Q: The target is a response regulator receiver domain-containing protein from Epilithonimonas, possibly just one domain of it: MSKKAILIFDINPSFRELLEVIFLESAYRVVLSDSSQDAVQQIDFHRPYVVLINTWLSGDNAFKIMHHIRQDLYFNNIPVILLGTNFNLAAIKNEVGADDYILQPLDIDELEYKMDRYSYEITI

The starting binder is a nanobody: QVQLVETGGGLVQPGGSLRLSCTASGFISNYRFMTWYRQAPGKQRELVAVIHSKSGASNYTDSVRGRFTISRDNTKNMVYLQMNSLKPEDTAVYYCNVFKAGSWGQGTQVTVSS

In silico complex, binder last:
């Protein structure tokens, strides 16, 4: 039995490591990345059910990552959820073309609901 | 609705220690996670430490790793944050939480100054 992979793009390693505790004993395993330049290659290698992108400041990193994903022949429909603290996160989600967003501080019920929802909607 | 109460804050010199305490409504063993956040003046509330209730696995932000320890005592129904080697940049209001974004206590002030 292998856990479902969640690929997380975040330049802040402390936050990513805290997420590993959150997903401990879950059906998911966390794969952490601090590089946007190889997003499609990382998706191809890890075959995640869902991608999380931490937007931190302005969402510019999210735009670059989404551009590469949505232009790819095979992975263009992979679910992407934005994480962030920005009040405008819903607008950023729509602008970059992500599937959903989660505001911090985290709500565990919301996180679990969205992970479960998107894990059933992937057809690869 | 979770009711959360934080205690144990105070004024301490750099290098000192404090132990924060947290109670939650109901039994803490029923929550999958217990966490500590902090909020410095003019900054956003940030997650500092997390403990998984069943496994006891814990982790921390890099700024506090090795200095802070999250723990729990199910028999006393308490969650703790042991804070050692305190620095001025640790000055903040500290909050416990169970990953419920709409349920916060009043927090407890920690002030580290000489």
């Amino acid at each position: 039995m292998s856990k479902k992979a969640i690929l997380i793009f975040d330049i802040n390693p402390s936050f990513r490591e805290l997420l590993e505790v959150i997903f401990l004993e879950s059906a998911y395993r966390v794969v952490l990345s601090d590089s946007s330049q190889d997003a499609v290659q990382q998706i191809d290698f890890h075959r995640p059910y869902v991608v999380l992108i931490n937007t931190w400041l302005s969402g510019d990193n999210a735009f670059k990552i989404m551009h590469h994903i949505r232009q790819d022949l095979y992975f263009n429909n992979i679910p992407v959820i934005l994480l962030g603290t920005n009040f405008n996160l819903a607008a950023i989600k729509n602008e970059v073309g992500a599937d959903d967003y989660i505001l911090q501080p985290l709500d565990i019920d919301e996180l679990e609901y969205k992970m479960d929802r998107y894990s059933y909607e992937i057809t690869i | 609705q979770v009711q959360l109460v934080e205690t144990g804050g105070g004024l301490v010199q750099p290098g000192g220690s404090l132990r924060l305490s947290c109670t939650a409504s109901g039994f803490i063993s029923n929550y999958r996670f217990m966490t500590w956040y902090r909020q410095a003046p003019g900054k956003q509330r940030e997650l500092v430490a997390v403990i998984h209730s069943k496994s006891g696995a814990s982790n921390y932000t890099d700024s506090v790793r090795g200095r802070f320890t999250i723990s729990r005592d199910n028999t006393k129904n308490m969650v703790y944050l042991q804070m050692n080697s305190l620095k001025p940049e640790d000055t903040a209001v500290y909050y416990c939480n169970v990953f419920k974004a709409g349920s916060w206590g009043q927090g407890t002030q920690v002030t580290v100054s000489s």

Where do they meet?

A: The site combines a hydrophobic patch on the target (Leu18, Val21, Ile22 and Ile108 in helices, Leu24 and Pro105 in loops) with acidic residues such as Glu17, Glu25, Asp109 and Glu112. The binder's Phe33, Leu47, Val50 and Phe99 lie on the patch, while its Arg32, Arg65 and Lys100 form salt bridges. Numbering is sequential along each chain, not by an antibody scheme. All structures and changes in binding here are computed, with no experimental confirmation. Each design is compared with the baseline, the best one so far.

Q: What does Val98Tyr in the binder's CDR3 do?

A: It ranks level with the starting design. Valine only grazes the target's Ile108, and the larger tyrosine does no more. Val98 stays.

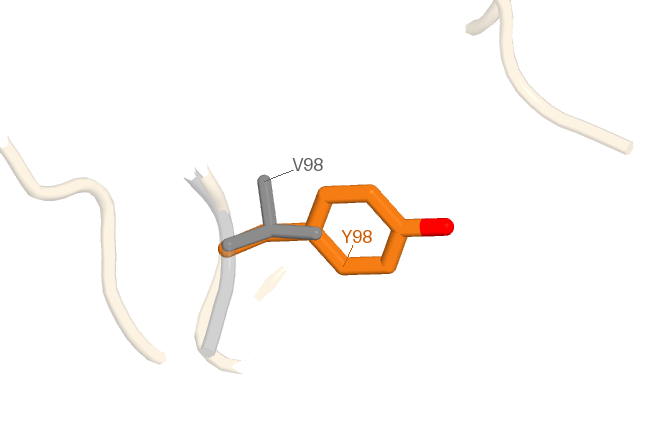
Val98Tyr, with the old side chain gray and the new one orange; target residues, blue in the close-ups, are too distant to appear here. These views use one predicted model apiece and draw its polar contacts as dashes; the text counts only contacts that most of the models share.

Q: And its neighbor, Phe99Ser?

A: This ranks better and becomes the baseline. Phenylalanine packs against the target's Ile22, Leu106 and Ile108, with a backbone hydrogen bond to Ile108, whereas serine just brushes Asp109. The pose shifts: binder Arg32 gains a hydrogen bond to the target's Ile22 backbone, binder Gln44 moves from Thr85 to Pro105, and binder Tyr37 and Asn59 give up contacts. Removing the ring may let the nanobody settle more favorably overall.

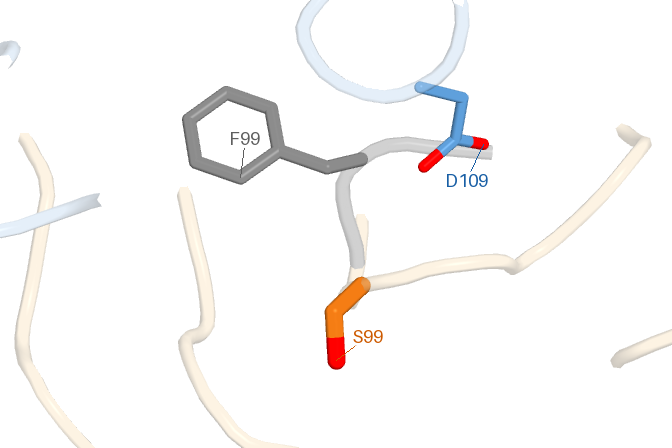
Phe99Ser near target Asp109, with the old binder laid onto the new pose.

Q: How does Ser55Thr in CDR2 fare?

A: The ranking hardly moves. Threonine's extra methyl group turns a glancing contact with the target's Leu24 into packing, and binder Lys54 gains a salt bridge to target Glu25, but neither brings a clear benefit. The baseline stands.

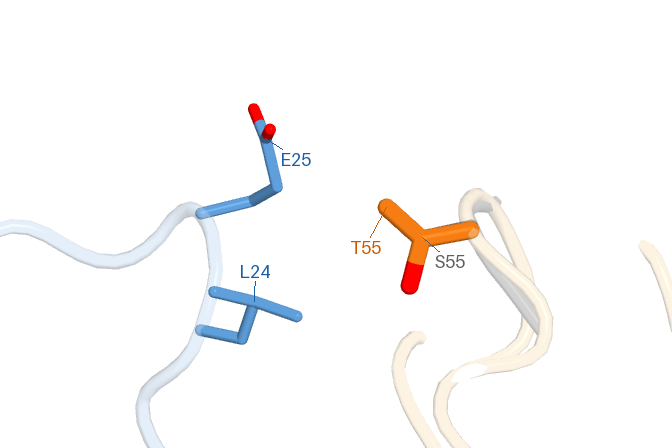
Ser55Thr beside target Leu24 and Glu25.

Q: What about Phe33Arg in CDR1 together with Val50Phe in CDR2?

A: The pair scores far below the baseline and is dropped. Phe33 packs on the target's Ile22 and Ile108, and Val50 on Leu18 and Val21, but the mutant has no reliable pose. A charge on the hydrophobic patch or a crowding ring could each be responsible.

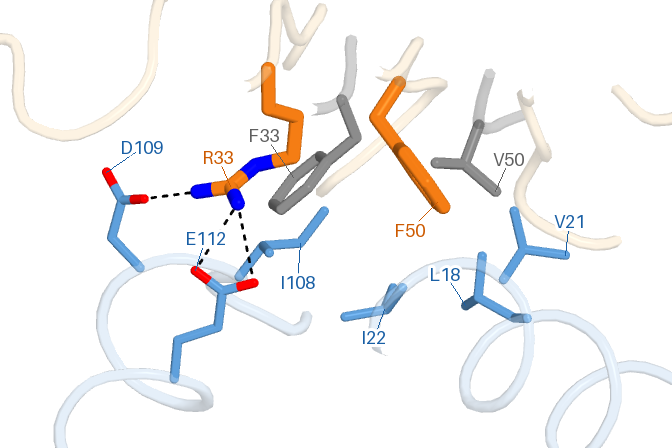
Phe33Arg and Val50Phe with target Leu18, Val21, Ile22, Ile108, Asp109 and Glu112.

Q: Suppose Lys54Arg is combined with Ser55Thr in CDR2.

A: That is computed to be favorable, and both mutations enter the baseline. Lysine scarcely reaches the target's Glu25, while arginine packs against it and forms a salt bridge; threonine again packs on Leu24. Since Ser55Thr alone is neutral, arginine probably makes the difference, perhaps because its broad guanidinium group engages the glutamate better than lysine can.

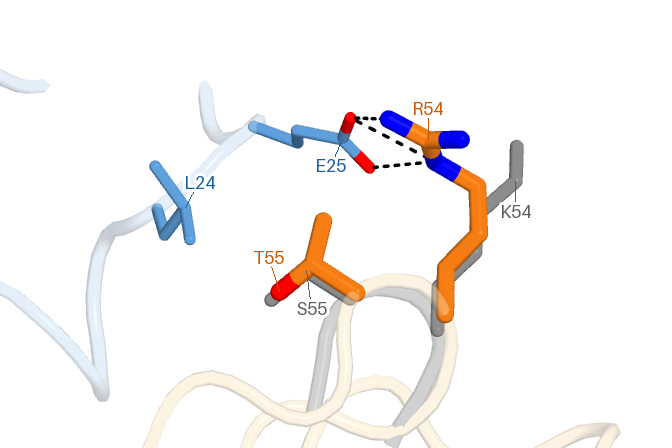
Lys54Arg and Ser55Thr facing target Leu24 and Glu25.

Q: Does Ala57Val, in the same loop, change anything?

A: It scores about even, so alanine remains. Valine packs on the target's Leu24, which alanine only skims, but binder Thr55 loses its own packing there, and binder Asp62 comes near the like-charged target Glu17. It looks like an exchange with no net gain.

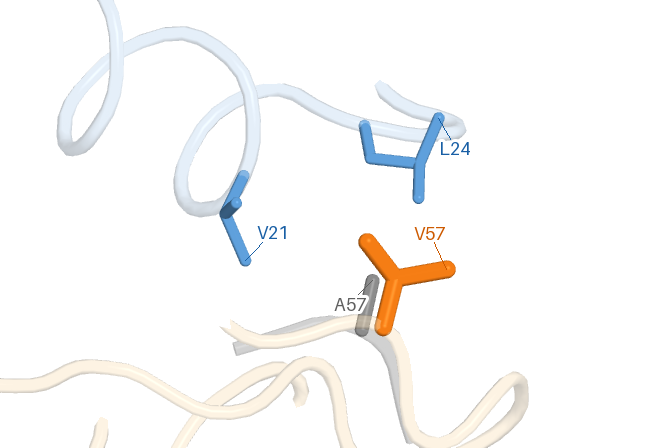
Ala57Val near target Val21 and Leu24.

Q: What happens with Ala101Ser in CDR3?

A: The result is neutral, and the baseline is unchanged. Alanine makes only a marginal contact with the target's Asp109, and serine finds no lasting partner for its hydroxyl.

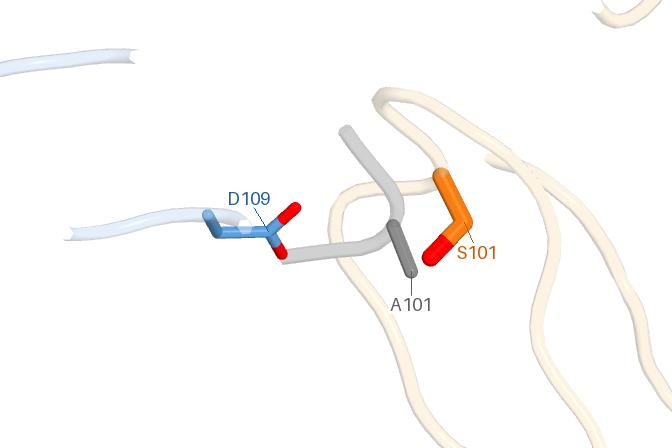
Ala101Ser near target Asp109.

Q: And Thr55Trp?

A: It ranks worse, so threonine stays. Tryptophan keeps the packing on the target's Leu24 and adds packing and a hydrogen bond with Glu25. The contacts do not explain the decline, and show that touching more of the target need not improve a design.

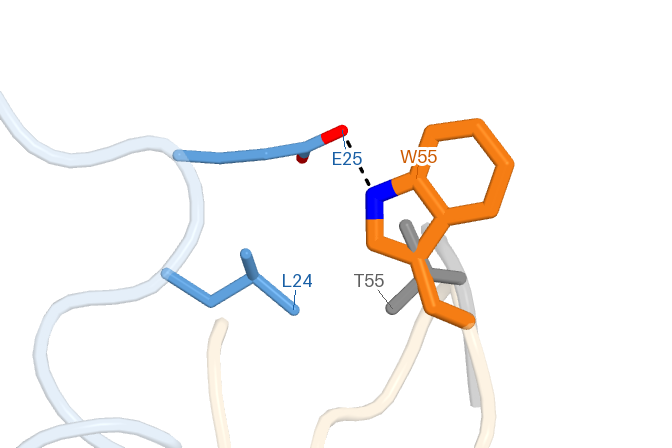
Thr55Trp against target Leu24 and Glu25.

Q: How does Phe33Val compare?

A: It ties with the baseline and is not kept. Phenylalanine spans the target's Ile22, Ile108 and Glu112, while valine packs only on Ile22, and binder Thr55 slips off target Leu24. The aromatic ring appears dispensable.

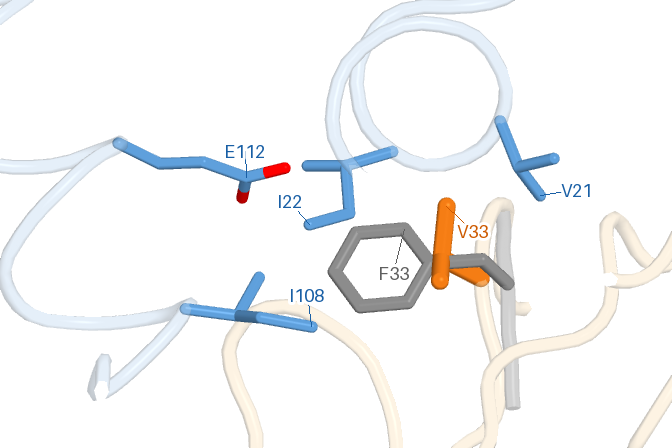
Phe33Val with target Val21, Ile22, Ile108 and Glu112.

Q: What of Phe33Met paired with Val50Phe?

A: This is computed to be strongly unfavorable and is set aside. No trustworthy pose remains in place of Phe33's packing around the target's Ile22 and Val50's on Leu18 and Val21. Both pairs containing Val50Phe fare alike, which casts suspicion on it, though neither isolates it.

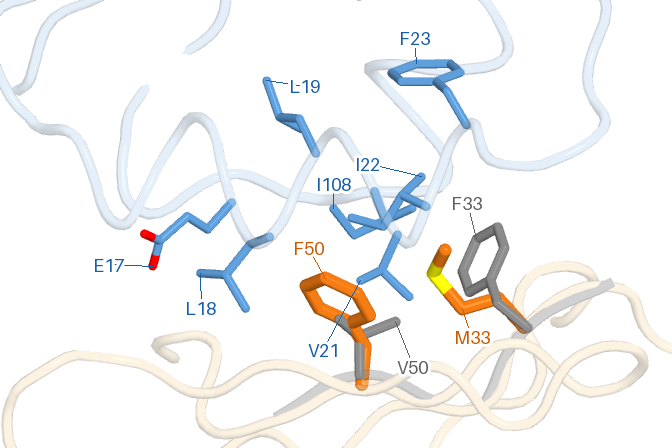
Phe33Met and Val50Phe laid onto the baseline pose, near target Leu18, Val21, Ile22 and Ile108.

Q: And Phe33Leu alone?

A: It ranks far better and becomes the baseline. Leucine keeps the packing on the target's Ile22 but gives up Ile108 and Glu112. Binder Val50 moves from target Leu18 to Ile108, and binder Arg32 and Asn59 gain hydrogen bonds to the target backbone at Leu24 and Glu17, although Thr55 and Asn59 lose some packing. Valine also contacts Ile22 without this benefit, so leucine's length and shape may be what lets its neighbors seat well.

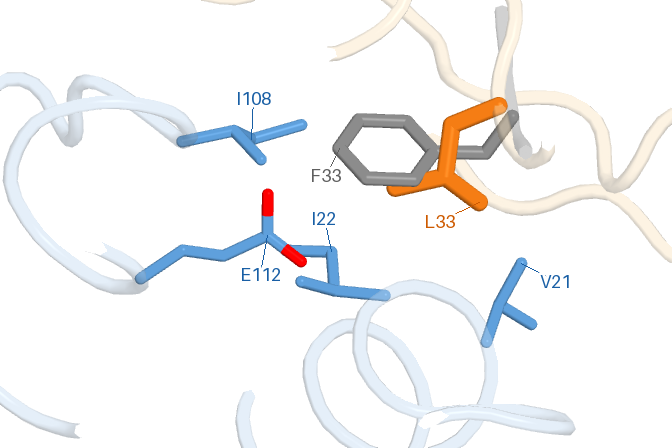
Phe33Leu with target Val21, Ile22, Ile108 and Glu112.

Q: How does Ala101Ser do on this baseline?

A: Again it ranks about the same and is left out. Neither alanine nor serine holds a contact with the target in this pose.

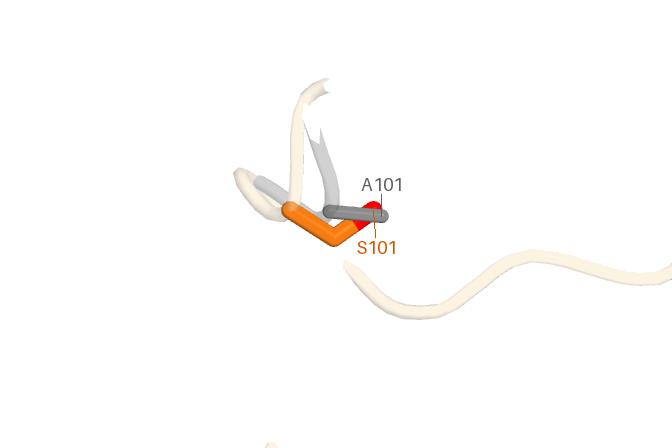
Ala101Ser, with no target residue close enough to draw.

Q: What follows from Ser29Leu in CDR1 with His52Asn in CDR2?

A: The design scores below the baseline, and neither mutation is kept. Position 29 stays clear of the target with either residue. Asparagine preserves histidine's packing and backbone hydrogen bond at target Leu24 but loses the packing on Glu25. That loss is a plausible cause, though an indirect effect of Leu29 cannot be excluded.

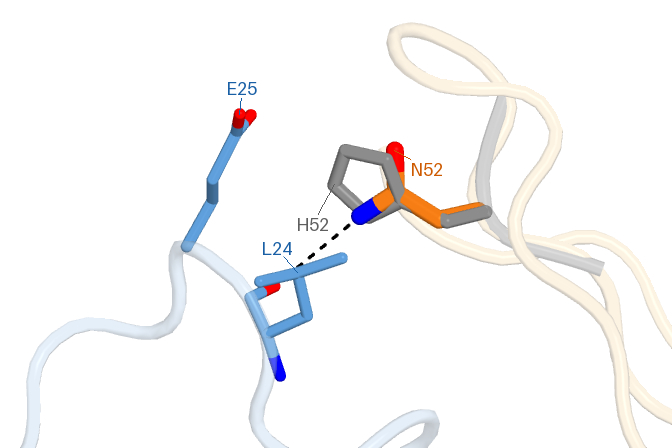
His52Asn beside target Leu24 and Glu25.

Q: Does Thr35Ser in CDR1 matter?

A: The ranking is essentially unchanged, and Thr35 stays. Both side chains only graze the target's Ile108, so the methyl group seems to contribute little.

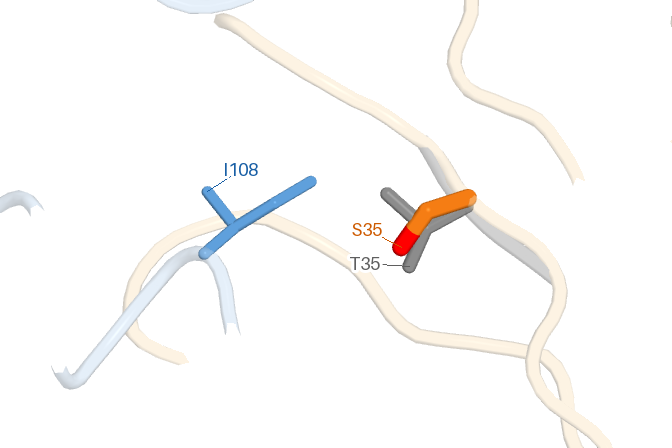
Thr35Ser near target Ile108.

Q: What does Val50Tyr do?

A: It ranks far worse and is discarded. Valine packs against the target's Val21 and Ile108, whereas the tyrosine design cannot be placed with confidence. This single mutation, alongside the Val50Phe pairs, suggests there is no room for an aromatic ring here.

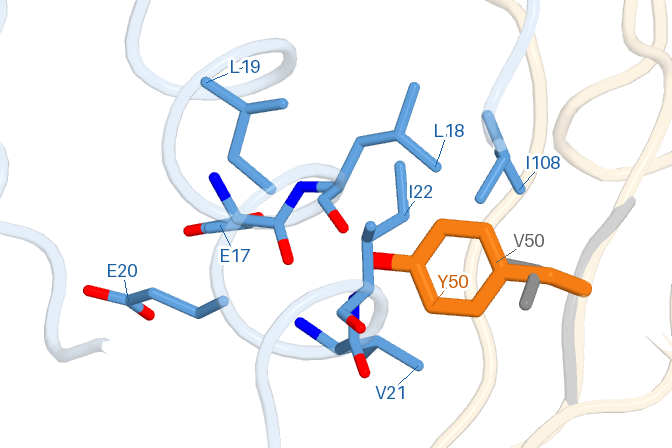
Val50Tyr laid onto the baseline pose, near target Leu18, Val21, Ile22 and Ile108.

Q: And Arg32Phe in CDR1 with Ser58Val in CDR2?

A: Together they are computed to be highly unfavorable, so the baseline holds. Arg32 hydrogen-bonds to the target backbone at Ile22 and Leu24, packs on Ser26 and forms a salt bridge with Glu112, while Ser58 merely brushes target Val21. The mutant's pose is uncertain. Phenylalanine's side chain cannot make those polar bonds, so Arg32Phe is the likelier cause, though it is not isolated.

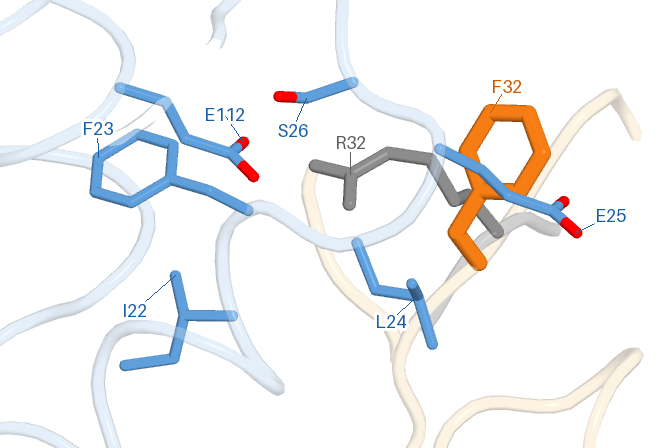
Arg32Phe with target Ile22, Phe23, Leu24, Glu25, Ser26 and Glu112.

Q: How does Thr55Glu come out?

A: It scores below the baseline and is not adopted. Threonine now lightly touches the target's Leu24 and Glu25, and glutamate keeps no stable contact. Repulsion from Glu25 may contribute, but uncharged tryptophan also ranks worse here, so the position may simply prefer a small residue.

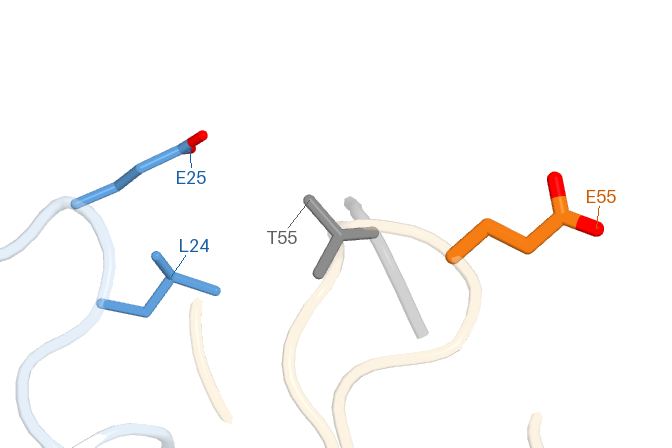
Thr55Glu near target Leu24 and Glu25.

Q: Which design is best overall?

A: The one carrying Phe33Leu, Lys54Arg, Ser55Thr and Phe99Ser, which ranks far better than the start and has a confidently predicted interface: QVQLVETGGGLVQPGGSLRLSCTASGFISNYRLMTWYRQAPGKQRELVAVIHSRTGASNYTDSVRGRFTISRDNTKNMVYLQMNSLKPEDTAVYYCNVSKAGSWGQGTQVTVSS

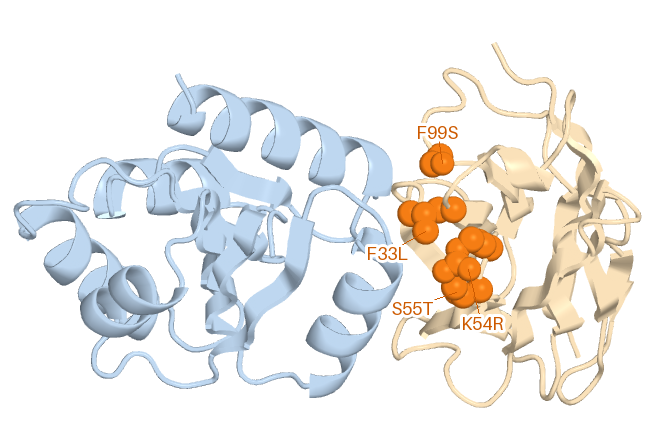
The final complex, with the target pale blue, the binder pale orange and the side chains that differ from the start as orange spheres.

Q: What does this target want from a binder?

A: The predictions favor modest aliphatic side chains on its hydrophobic patch: binder Leu33 on target Ile22, Val50 on Val21 and Ile108, and framework Leu47 on Leu18 and Ile108. At binder position 99, serine is preferred to phenylalanine.

Around the patch, they favor positive charge and hydrogen bonds to exposed backbone. Binder Arg32 pairs with target Glu112 and bonds to the backbone of Ile22 and Leu24, while Arg54 pairs with Glu25. Binder His52, Asn59 and Tyr37 bond to the target backbone at Leu24, Glu17 and Ile108, respectively.

They disfavor aromatic rings at binder position 50 and tryptophan or glutamate at 55, where serine or threonine suits. Replacing Arg32 or His52 looks risky, though the evidence comes from paired mutations. The changes at 35, 57, 98 and 101 make little difference. Overall, fit appears to matter more to predicted binding than side-chain bulk.